# Shaping an antibody against a biotin/lipoyl attachment domain

A surface that mixes charged groups with greasy side chains poses a chemical problem. Burying the greasy parts is favorable, but every polar group that loses its water needs a new partner. The target here, a biotin/lipoyl attachment domain-containing protein from Bacillota, presents such a surface to an antibody Fv.

Target sequence: MAGDAVTAPMPGNILKVNVTAGQAVKEGDVLVVLEAMKMENEILAPKACTVKQVLVSKGSTVDTGATLVVLG

Starting design: VH: QVQLQESGPGLVKPSETLSLTCSVSGGSVSRGLWTWIRQPPGKGLEWVGYIDQKGTTNYNPSLKSRITISVAPSKNHFSLELTSMTAADTAVYYCAREQSKAIPALDYWGQGTLVTVSS VL: DIVMTQSPVSLPVTPGEPASISCNSSQSLLNSYGIIQLDWYLQKPGQSPKLMIYLLFNREFGVPDRFSGSGSGTDFTLKISRVEAEDVGVYYCMQTVQSPYTFGPGTRVDIK

A model of the two together, with the target as the first chain:
């Protein structure tokens, strides 16, 4: 089971986490808000699915490639 | 799912204005940067410009005086006007979304519409 | 304007073979935050371009892990570890570090 990981595309800070494990999401729902390059970036669900894991919280600092959310 | 679709005339006379509309479904024009790209037949891709959610535009300087990009949030559309068309403007025109200024990658594209300038 | 070049112009491949496409920029694509703003697109025959790799390394969702991007400030490579028939088309690199955004001229990947 390789879950569909949603990863950070660049280093930044998590400003908001909009989902919890077990939550159903649709394509385009905001999963997390990443502050990068002094801008807020909404990281969106790429498909309708269920959130398996949330690996970050508000205030987390992440590097490129860090897993934010695992989707199932 | 976000889907984009271009609409407008396929044939434009020289010196006239091209008007294209991109309809957006499955997402909102109030999020992201809304971009036009064109591709002359058999050739590469050229960035035309974008408009962001605040109405701020960024246009290719080679076309700048001829371009207007605008949004119609109530219809969930954005549009391109390109004035003073010539044969050099014959191309497939694509609308696309840039996710954000931080991630300016074009993650959704329309199917493209061929615009021919005939003289 | 930043001029983008690509090589080779045409790349015939056999399925199962690795493939490598080069892209070069006339100026550094490193922005003031240390991020290289180089993207890769695939345009399959008769289709719109599709995003493959963004910000140098990041695979777009749904893009197979046989695709990878690498590079430095002006020299970039897209690699396909084992080419499949569905990978044919024209690959374009694109810089977004400064306006106007510019594309490379394309590399055509075809089955031999």
């Amino acid at each position: 089971m390789a879950g569909d990981a949603v990863t950070a595309p660049m280093p930044g800070n998590i400003l908001k986490v909009n989902v919890t494990a077990g939550q159903a999401v649709k394509e385009g729902d905001v999963l997390v808000v990443l502050e990068a390059m002094k801008m807020e970036n909404e990281i969106l669900a790429p498909k309708a699915c269920t959130v398996k894991q949330v690996l970050v919280s508000k205030g987390s600092t992440v590097d490129t490639g860090a897993t934010l959310v695992v989707l199932g | 799912q976000v889907q984009l679709q271009e609409s407008g005339p396929g044939l434009v006379k020289p010196s006239e204005t091209l008007s294209l509309t991109c309809s957006v479904s499955g997402g909102s024009v109030s999020r992201g940067l809304w971009t036009w790209i064109r591709q002359p037949p058999g050739k590469g891709l050229e960035w035309v410009g974008y408009i962001d959610q605040k109405g701020t535009t960024n246009y290719n300087p080679s076309l700048k005086s001829r371009i207007t990009i605008s949004v119609a949030p109530s219809k969930n559309h954005f549009s391109l006007e390109l004035t003073s068309m010539t044969a050099a403007d014959t191309a497939v025109y694509y609308c696309a979304r840039e996710q954000s200024k931080a991630i300016p990658a074009l993650d959704y594209w329309g199917q493209g519409t061929l615009v021919t300038v005939s003289s | 304007d930043i001029v983008m070049t690509q090589s080779p112009v045409s790349l015939p491949v056999t399925p199962g073979e690795p493939a490598s496409i080069s892209c070069n920029s006339s100026q550094s694509l490193l922005n003031s935050y240390g991020i290289i703003q180089l993207d890769w697109y695939l345009q399959k025959p008769g289709q719109s371009p599709k995003l493959m790799i963004y910000l140098l390394f990041n695979r777009e969702f749904g893009v197979p892990d046989r695709f990878s991007g690498s590079g430095s400030g002006t020299d970039f490579t897209l690699k396909i570890s084992r080419v499949e028939a569905e990978d044919v088309g024209v690959y374009y690199c694109m810089q977004t570090v400064q306006s106007p955004y510019t594309f490379g001229p394309g590399t055509r990947v075809d089955i031999k």

All structures and binding outcomes below are computed predictions, untested by experiment. Numbering is sequential along each chain, and antibody residues are marked VH or VL. Each step is made on the current lead, the best design so far, and its substitutions are carried forward only if they improve on it.

## The CDR1 loops and their neighbors

Q: Step 1 makes two substitutions, R to Y at position 31 of VH and Y to A at position 54 of VL. The arginine forms a salt bridge with target E42, and the framework tyrosine rests on target P9. Does the pair leave binding unchanged?

A: No, predicted binding goes down, and the model finds no reliable placement for the antibody. Losing either the charge pair or the ring against proline could be responsible.

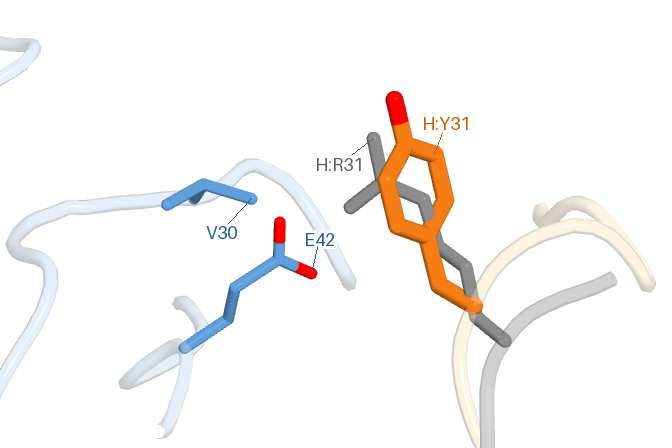
R to Y at VH position 31 near target V30 and E42, with the old side chain gray, the new one orange and target residues blue. In every panel, a dashed line is a polar contact in that particular model; the text goes by what most predictions agree on, which may be fewer bonds.

Q: Step 2 is N to T at position 31 of VL, in CDR-L1, where the asparagine grazes target M37. Is this variant predicted to strengthen or weaken binding?

A: It is predicted to weaken it, and the bound arrangement is uncertain. So faint a contact explains little, though the asparagine may help shape the loop.

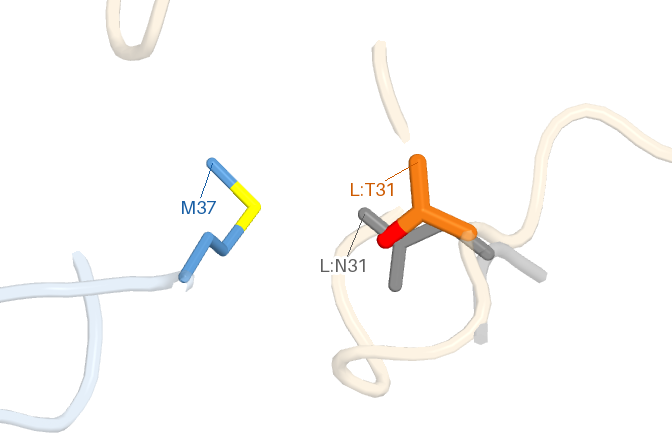
N to T at VL position 31, beside target M37.

Q: Step 3 combines A to N at position 102 of VH with N to M at position 31 of VL. The CDR-H3 alanine lightly brushes target M10, M37, M39 and N41, while VL N31 just reaches M37. Is the pair expected to enhance or reduce affinity?

A: It is expected to reduce it, and no dependable complex emerges. A polar amide may sit poorly among methionines, but either substitution could be the cause.

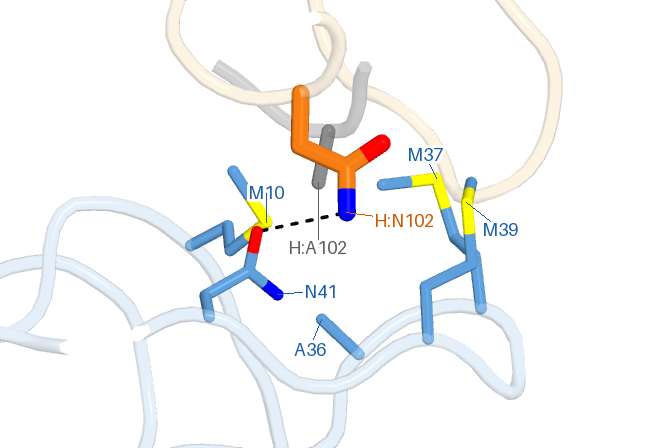
A to N at VH position 102, among target M10, M37, M39 and N41.

Q: Step 4 is Y to K at position 33 of VL, whose ring lies against target M37 and K38. Does this leave binding unchanged?

A: No, predicted binding falls sharply, with no trustworthy geometry. Lysine probably fails to replace the flat aromatic surface and may repel target K38.

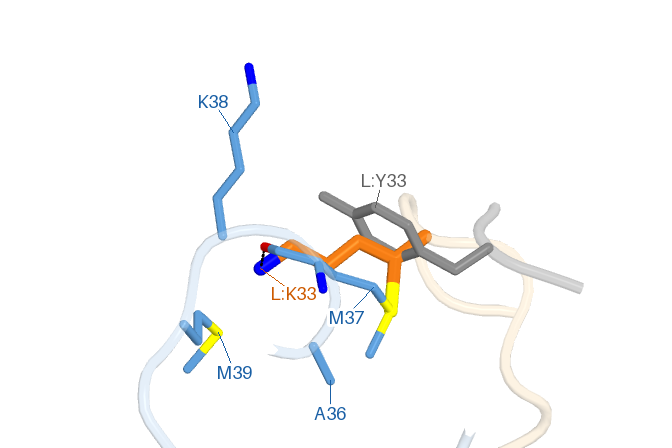
Y to K at VL position 33, near target M37 and K38.

## CDR-H3 and its surroundings

Q: Step 5 makes D to Y at position 107 and Y to W at position 108, both in VH. The aspartate has no lasting target contact, and VH Y108 hydrogen-bonds to target E27. Is binding predicted to strengthen or weaken?

A: It is predicted to strengthen, and both substitutions enter the current lead. VH W108 keeps the hydrogen bond and also presses against target E27 and L44, while VH Y107 skims E27 and P46. Elsewhere, the VH A102 backbone gains a hydrogen bond to target N41, and VL N58 loses its hold on target P9. The larger ring plausibly helps, as might removing a negative charge near E27, but the effects cannot be separated.

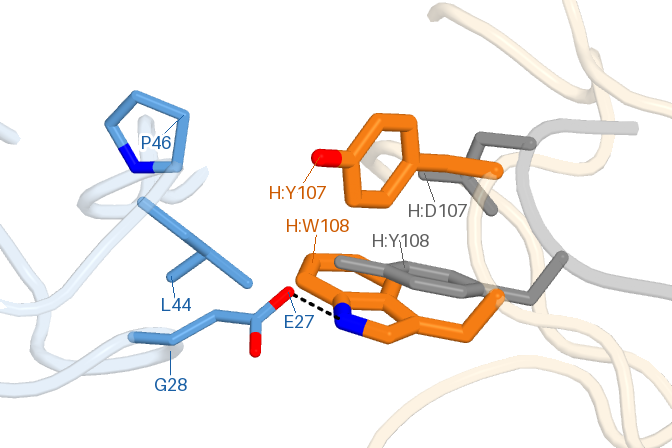
D to Y at VH position 107 and Y to W at VH position 108, with target E27, G28, L44 and P46.

Q: Step 6 is K to N at position 101 of VH, whose backbone hydrogen-bonds to target N41. Is it expected to be affinity-enhancing or affinity-reducing?

A: It is expected to be reducing. The asparagine bonds to the backbone of target E40 instead, and VL F61 picks up target L71. Lysine's positive charge may better suit this acidic stretch.

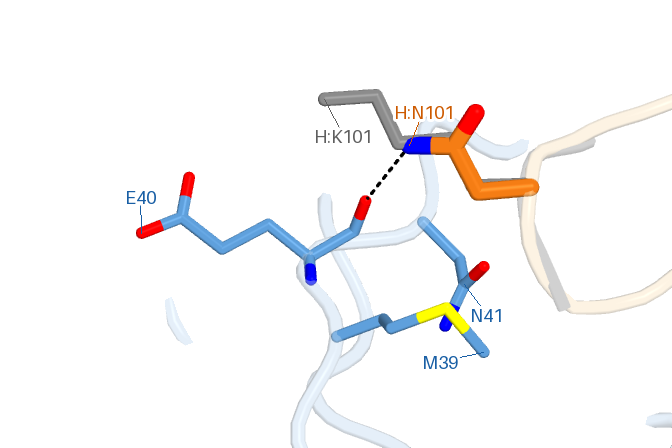
K to N at VH position 101, beside target M39, E40 and N41.

Q: Step 7 is A to E at position 102 of VH. The alanine now sits against target M10, with its backbone bonded to target N41. Does binding stay unchanged?

A: No, computed binding drops steeply, and the antibody cannot be placed with confidence. A larger, charged side chain is probably costly to bury among methionines.

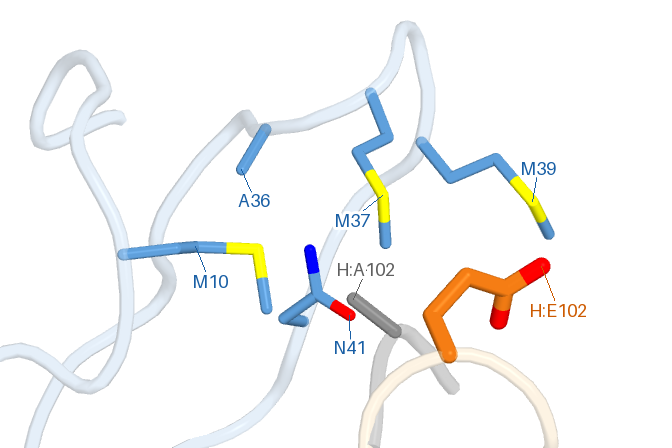
A to E at VH position 102, among target M10, M37, M39 and N41.

Q: Step 8 pairs Y to P at position 107 of VH with Y to R at position 54 of VL. The first tyrosine skims target E27 and P46, and the second rests on target P9. Is the variant predicted to bind more strongly or more weakly?

A: Weaker binding is predicted. The new proline makes no stable contact and the arginine hardly reaches P9, although VH I103 now meets target M10 and VL L55 meets P9. Lost aromatic packing or a constrained loop could each contribute.

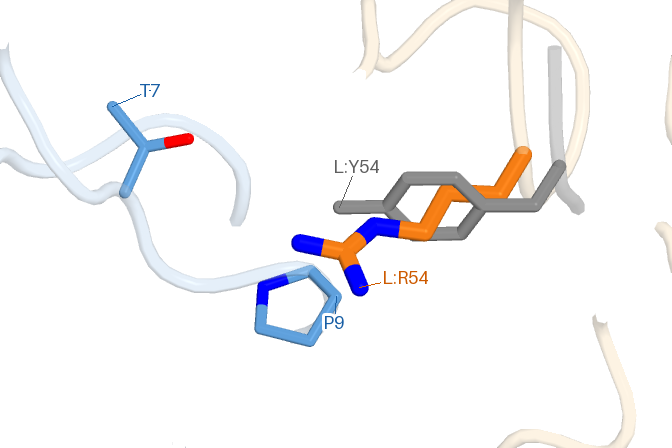
Y to R at VL position 54, near target T7 and P9.

Q: Step 9 makes A to V at position 102 of VH and Y to H at position 33 of VL. The alanine contacts target M10 and N41, and the tyrosine covers target M37 and K38. Is the pair expected to enhance or reduce affinity?

A: A reduction is expected. Valine touches target M10, M37, M39 and N41 but lacks the backbone hydrogen bond, and histidine retains only M37. Either loss may outweigh the added packing.

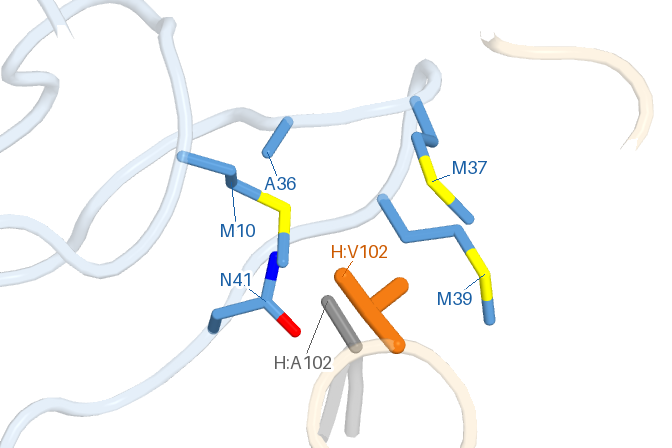
A to V at VH position 102, with target M10, M37, M39 and N41.

## The rim and the base of CDR-H3

Q: Step 10 is G to A at position 26 of VH, in CDR-H1, where the glycine grazes target E27. Does it leave binding unchanged?

A: Yes, predicted binding is about the same, so glycine stays. The alanine has no persistent contact, suggesting that the original touch matters little.

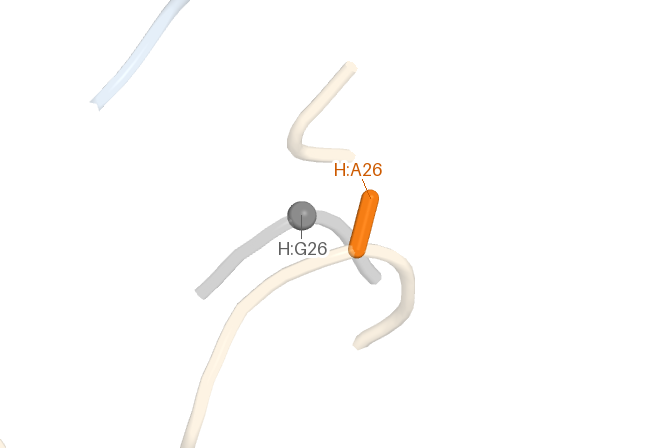
G to A at VH position 26, with no target residue close enough to draw.

Q: Step 11 is E to S at position 98 of VH, where the glutamate makes no lasting contact with the target. Is it predicted to strengthen or weaken binding?

A: It is predicted to strengthen it greatly, and VH S98 joins the current lead. Serine makes no lasting contact either, but VH Q99 now leans on target E42. VH A102 moves onto target M37 and M39, giving up M10 and its bond to N41. Removing a negative charge may ease repulsion from the acidic target or let the loop settle differently.

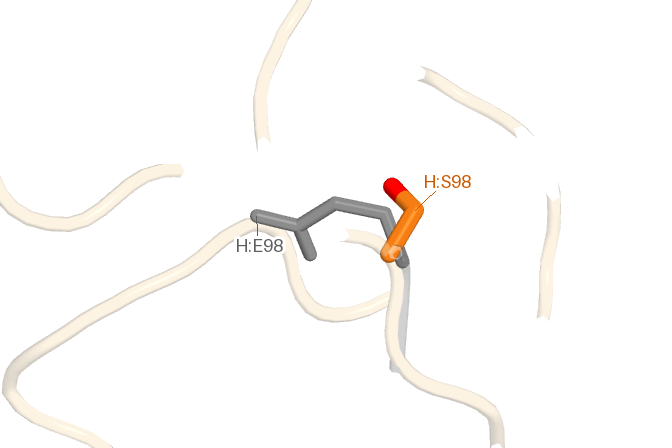
E to S at VH position 98, with no target residue near enough to show.

## CDR-L1 at the methionine turn

Q: Step 12 is Y to W at position 33 of VL, the ring covering target M37 and K38. Is it expected to be affinity-enhancing or affinity-reducing?

A: It is expected to be neither, and tyrosine remains. Tryptophan covers the same residues, while VH Y107 gains contact with target L44. Either large aromatic ring seems to serve.

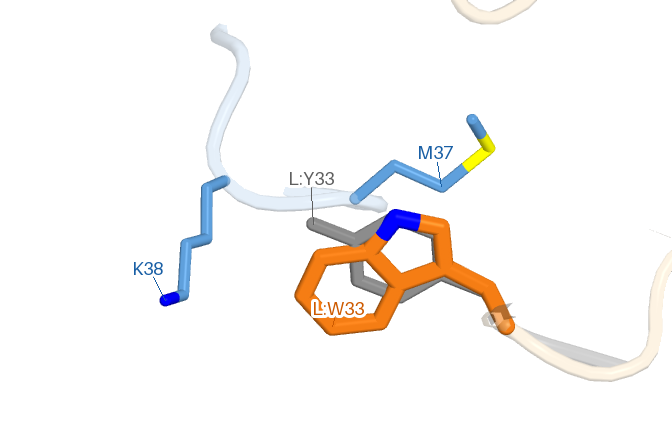
Y to W at VL position 33, beside target M37 and K38.

Q: Step 13 repeats Y to K at position 33 of VL in the current lead, where tyrosine still lies on target M37 and K38. Is binding unchanged?

A: No, predicted binding again plunges, leaving no credible bound arrangement. The apparent need for a ring here survives the changes in CDR-H3.

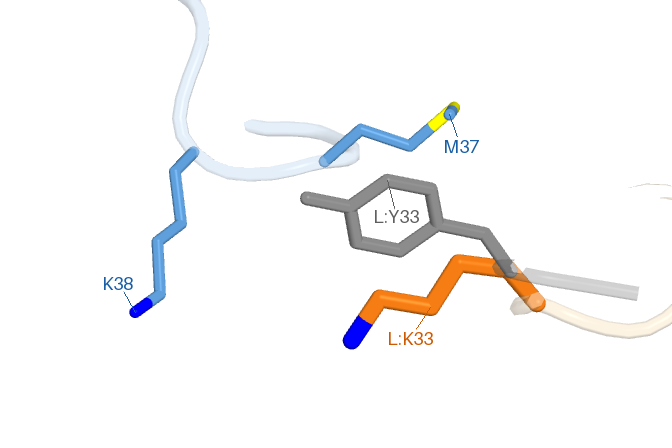
Y to K at VL position 33, with target M37 and K38.

## Along the target's strand

Q: Step 14 makes G to S at position 26 and Y to R at position 107, both in VH. The old residues lightly touch target E27 and L44, respectively. Is binding predicted to strengthen or weaken?

A: It is predicted to weaken. Serine and arginine hydrogen-bond to the backbones of those same residues. However, VH V2 loses its bond and packing with target E27, and VH Q99 loses its bond to target E42. The new hydrogen bonds seem to come at the expense of existing ones.

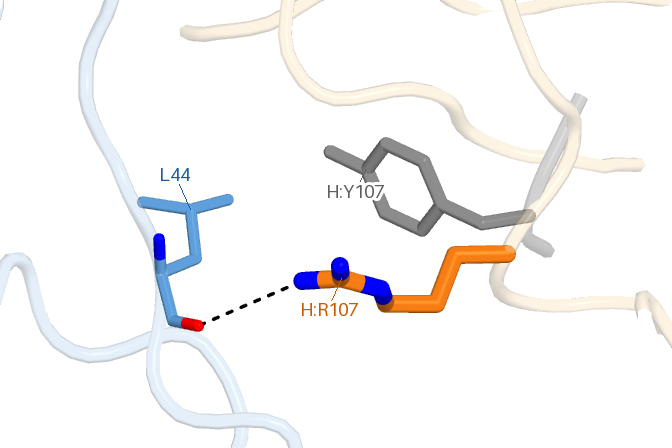
Y to R at VH position 107, beside target L44.

Q: Step 15 makes Q to G at position 99 and A to V at position 102, both in VH. The glutamine lies against target N41 and E42, bonding to the E42 backbone, and the alanine meets target M37 and M39. Is the pair expected to enhance or reduce affinity?

A: A large reduction is expected. Glycine loses hold of the strand, and VL N58 loses a hydrogen bond to the target P9 backbone, although the valine and VH I103 both gain target M10. A gap and a floppier loop are plausible causes, but valine may share the blame.

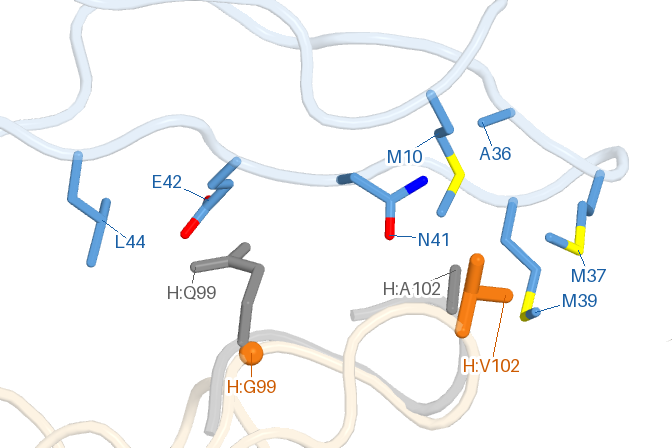
Q to G at VH position 99 and A to V at VH position 102, with target M10, M37, M39, N41 and E42.

Q: Step 16 is Q to I at position 99 of VH, replacing the glutamine that contacts target N41 and E42 and bonds to the E42 backbone. Does this leave binding unchanged?

A: No, predicted binding goes up, and VH I99 enters the current lead. Isoleucine keeps both packing contacts without the hydrogen bond, and VH Y107 settles against target L44. Filling this space apparently matters more than bonding across it.

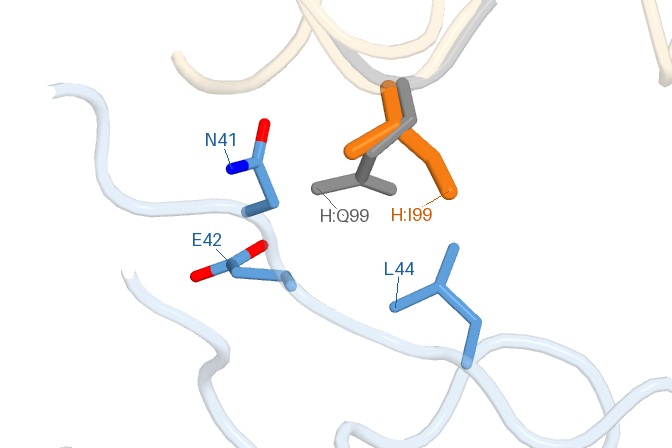
Q to I at VH position 99, near target N41, E42 and L44.

## The CDR-L2 edge

Q: Step 17 is F to L at position 57 of VL, whose ring rests on target T64. Is it predicted to strengthen or weaken binding?

A: Neither; predicted binding stays about the same, and phenylalanine is kept. Leucine has no consistent contact, so this edge probably contributes little.

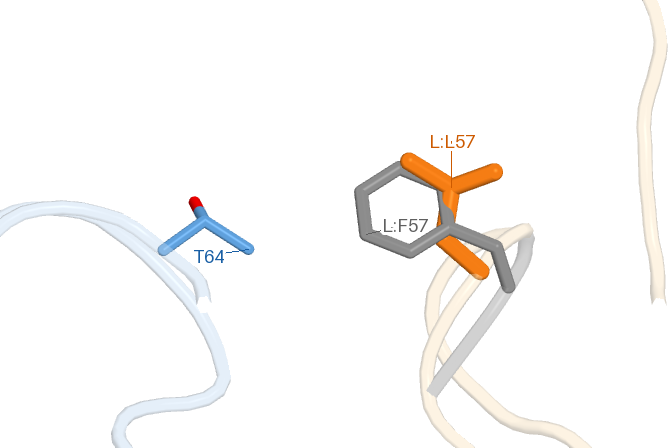
F to L at VL position 57, near target T64.

## What this target wants

The best design comes from step 16 and is predicted to bind far better than the start, with a confidently modelled interface. It carries VH S98, I99, Y107 and W108.

Final design: VH: QVQLQESGPGLVKPSETLSLTCSVSGGSVSRGLWTWIRQPPGKGLEWVGYIDQKGTTNYNPSLKSRITISVAPSKNHFSLELTSMTAADTAVYYCARSISKAIPALYWWGQGTLVTVSS VL: DIVMTQSPVSLPVTPGEPASISCNSSQSLLNSYGIIQLDWYLQKPGQSPKLMIYLLFNREFGVPDRFSGSGSGTDFTLKISRVEAEDVGVYYCMQTVQSPYTFGPGTRVDIK

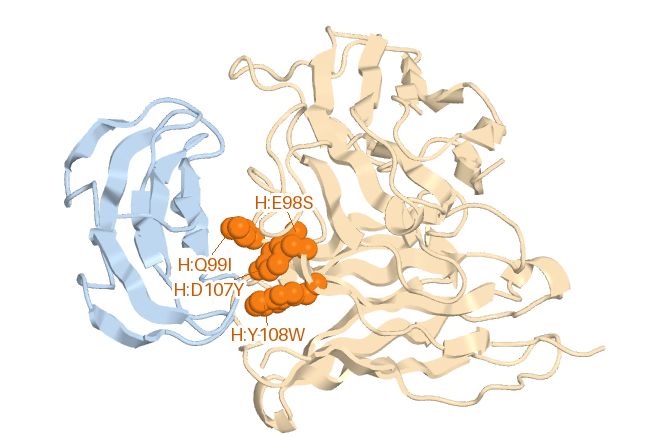
The whole final complex, with the target pale blue, the binder pale orange and side chains that differ from the start as orange spheres.

The predictions favor a CDR-H3 that fits closely along the target's strand. They favor hydrophobic bulk at VH 99 against target N41 and E42, lysine at VH 101, and a small alanine at VH 102 among the methionines. Neutral serine is much preferred to glutamate at VH 98. VH Y107 and W108, favored as a pair, cover target L44 and E27, with the tryptophan also supplying a hydrogen bond.

On VL, the clearest predicted need is a large aromatic ring at position 33, over target M37 and K38. VL Y54 on target P9 and the VH R31 salt bridge to target E42 also look worth keeping, though neither is tested alone. VH 26 and VL 57 each tolerate a conservative substitution.

The predictions argue against lysine at VL 33, glutamate at VH 102 and replacing VL N31. Less certainly, they also disfavor emptying VH 99 or adding hydrogen bonds that displace existing contacts.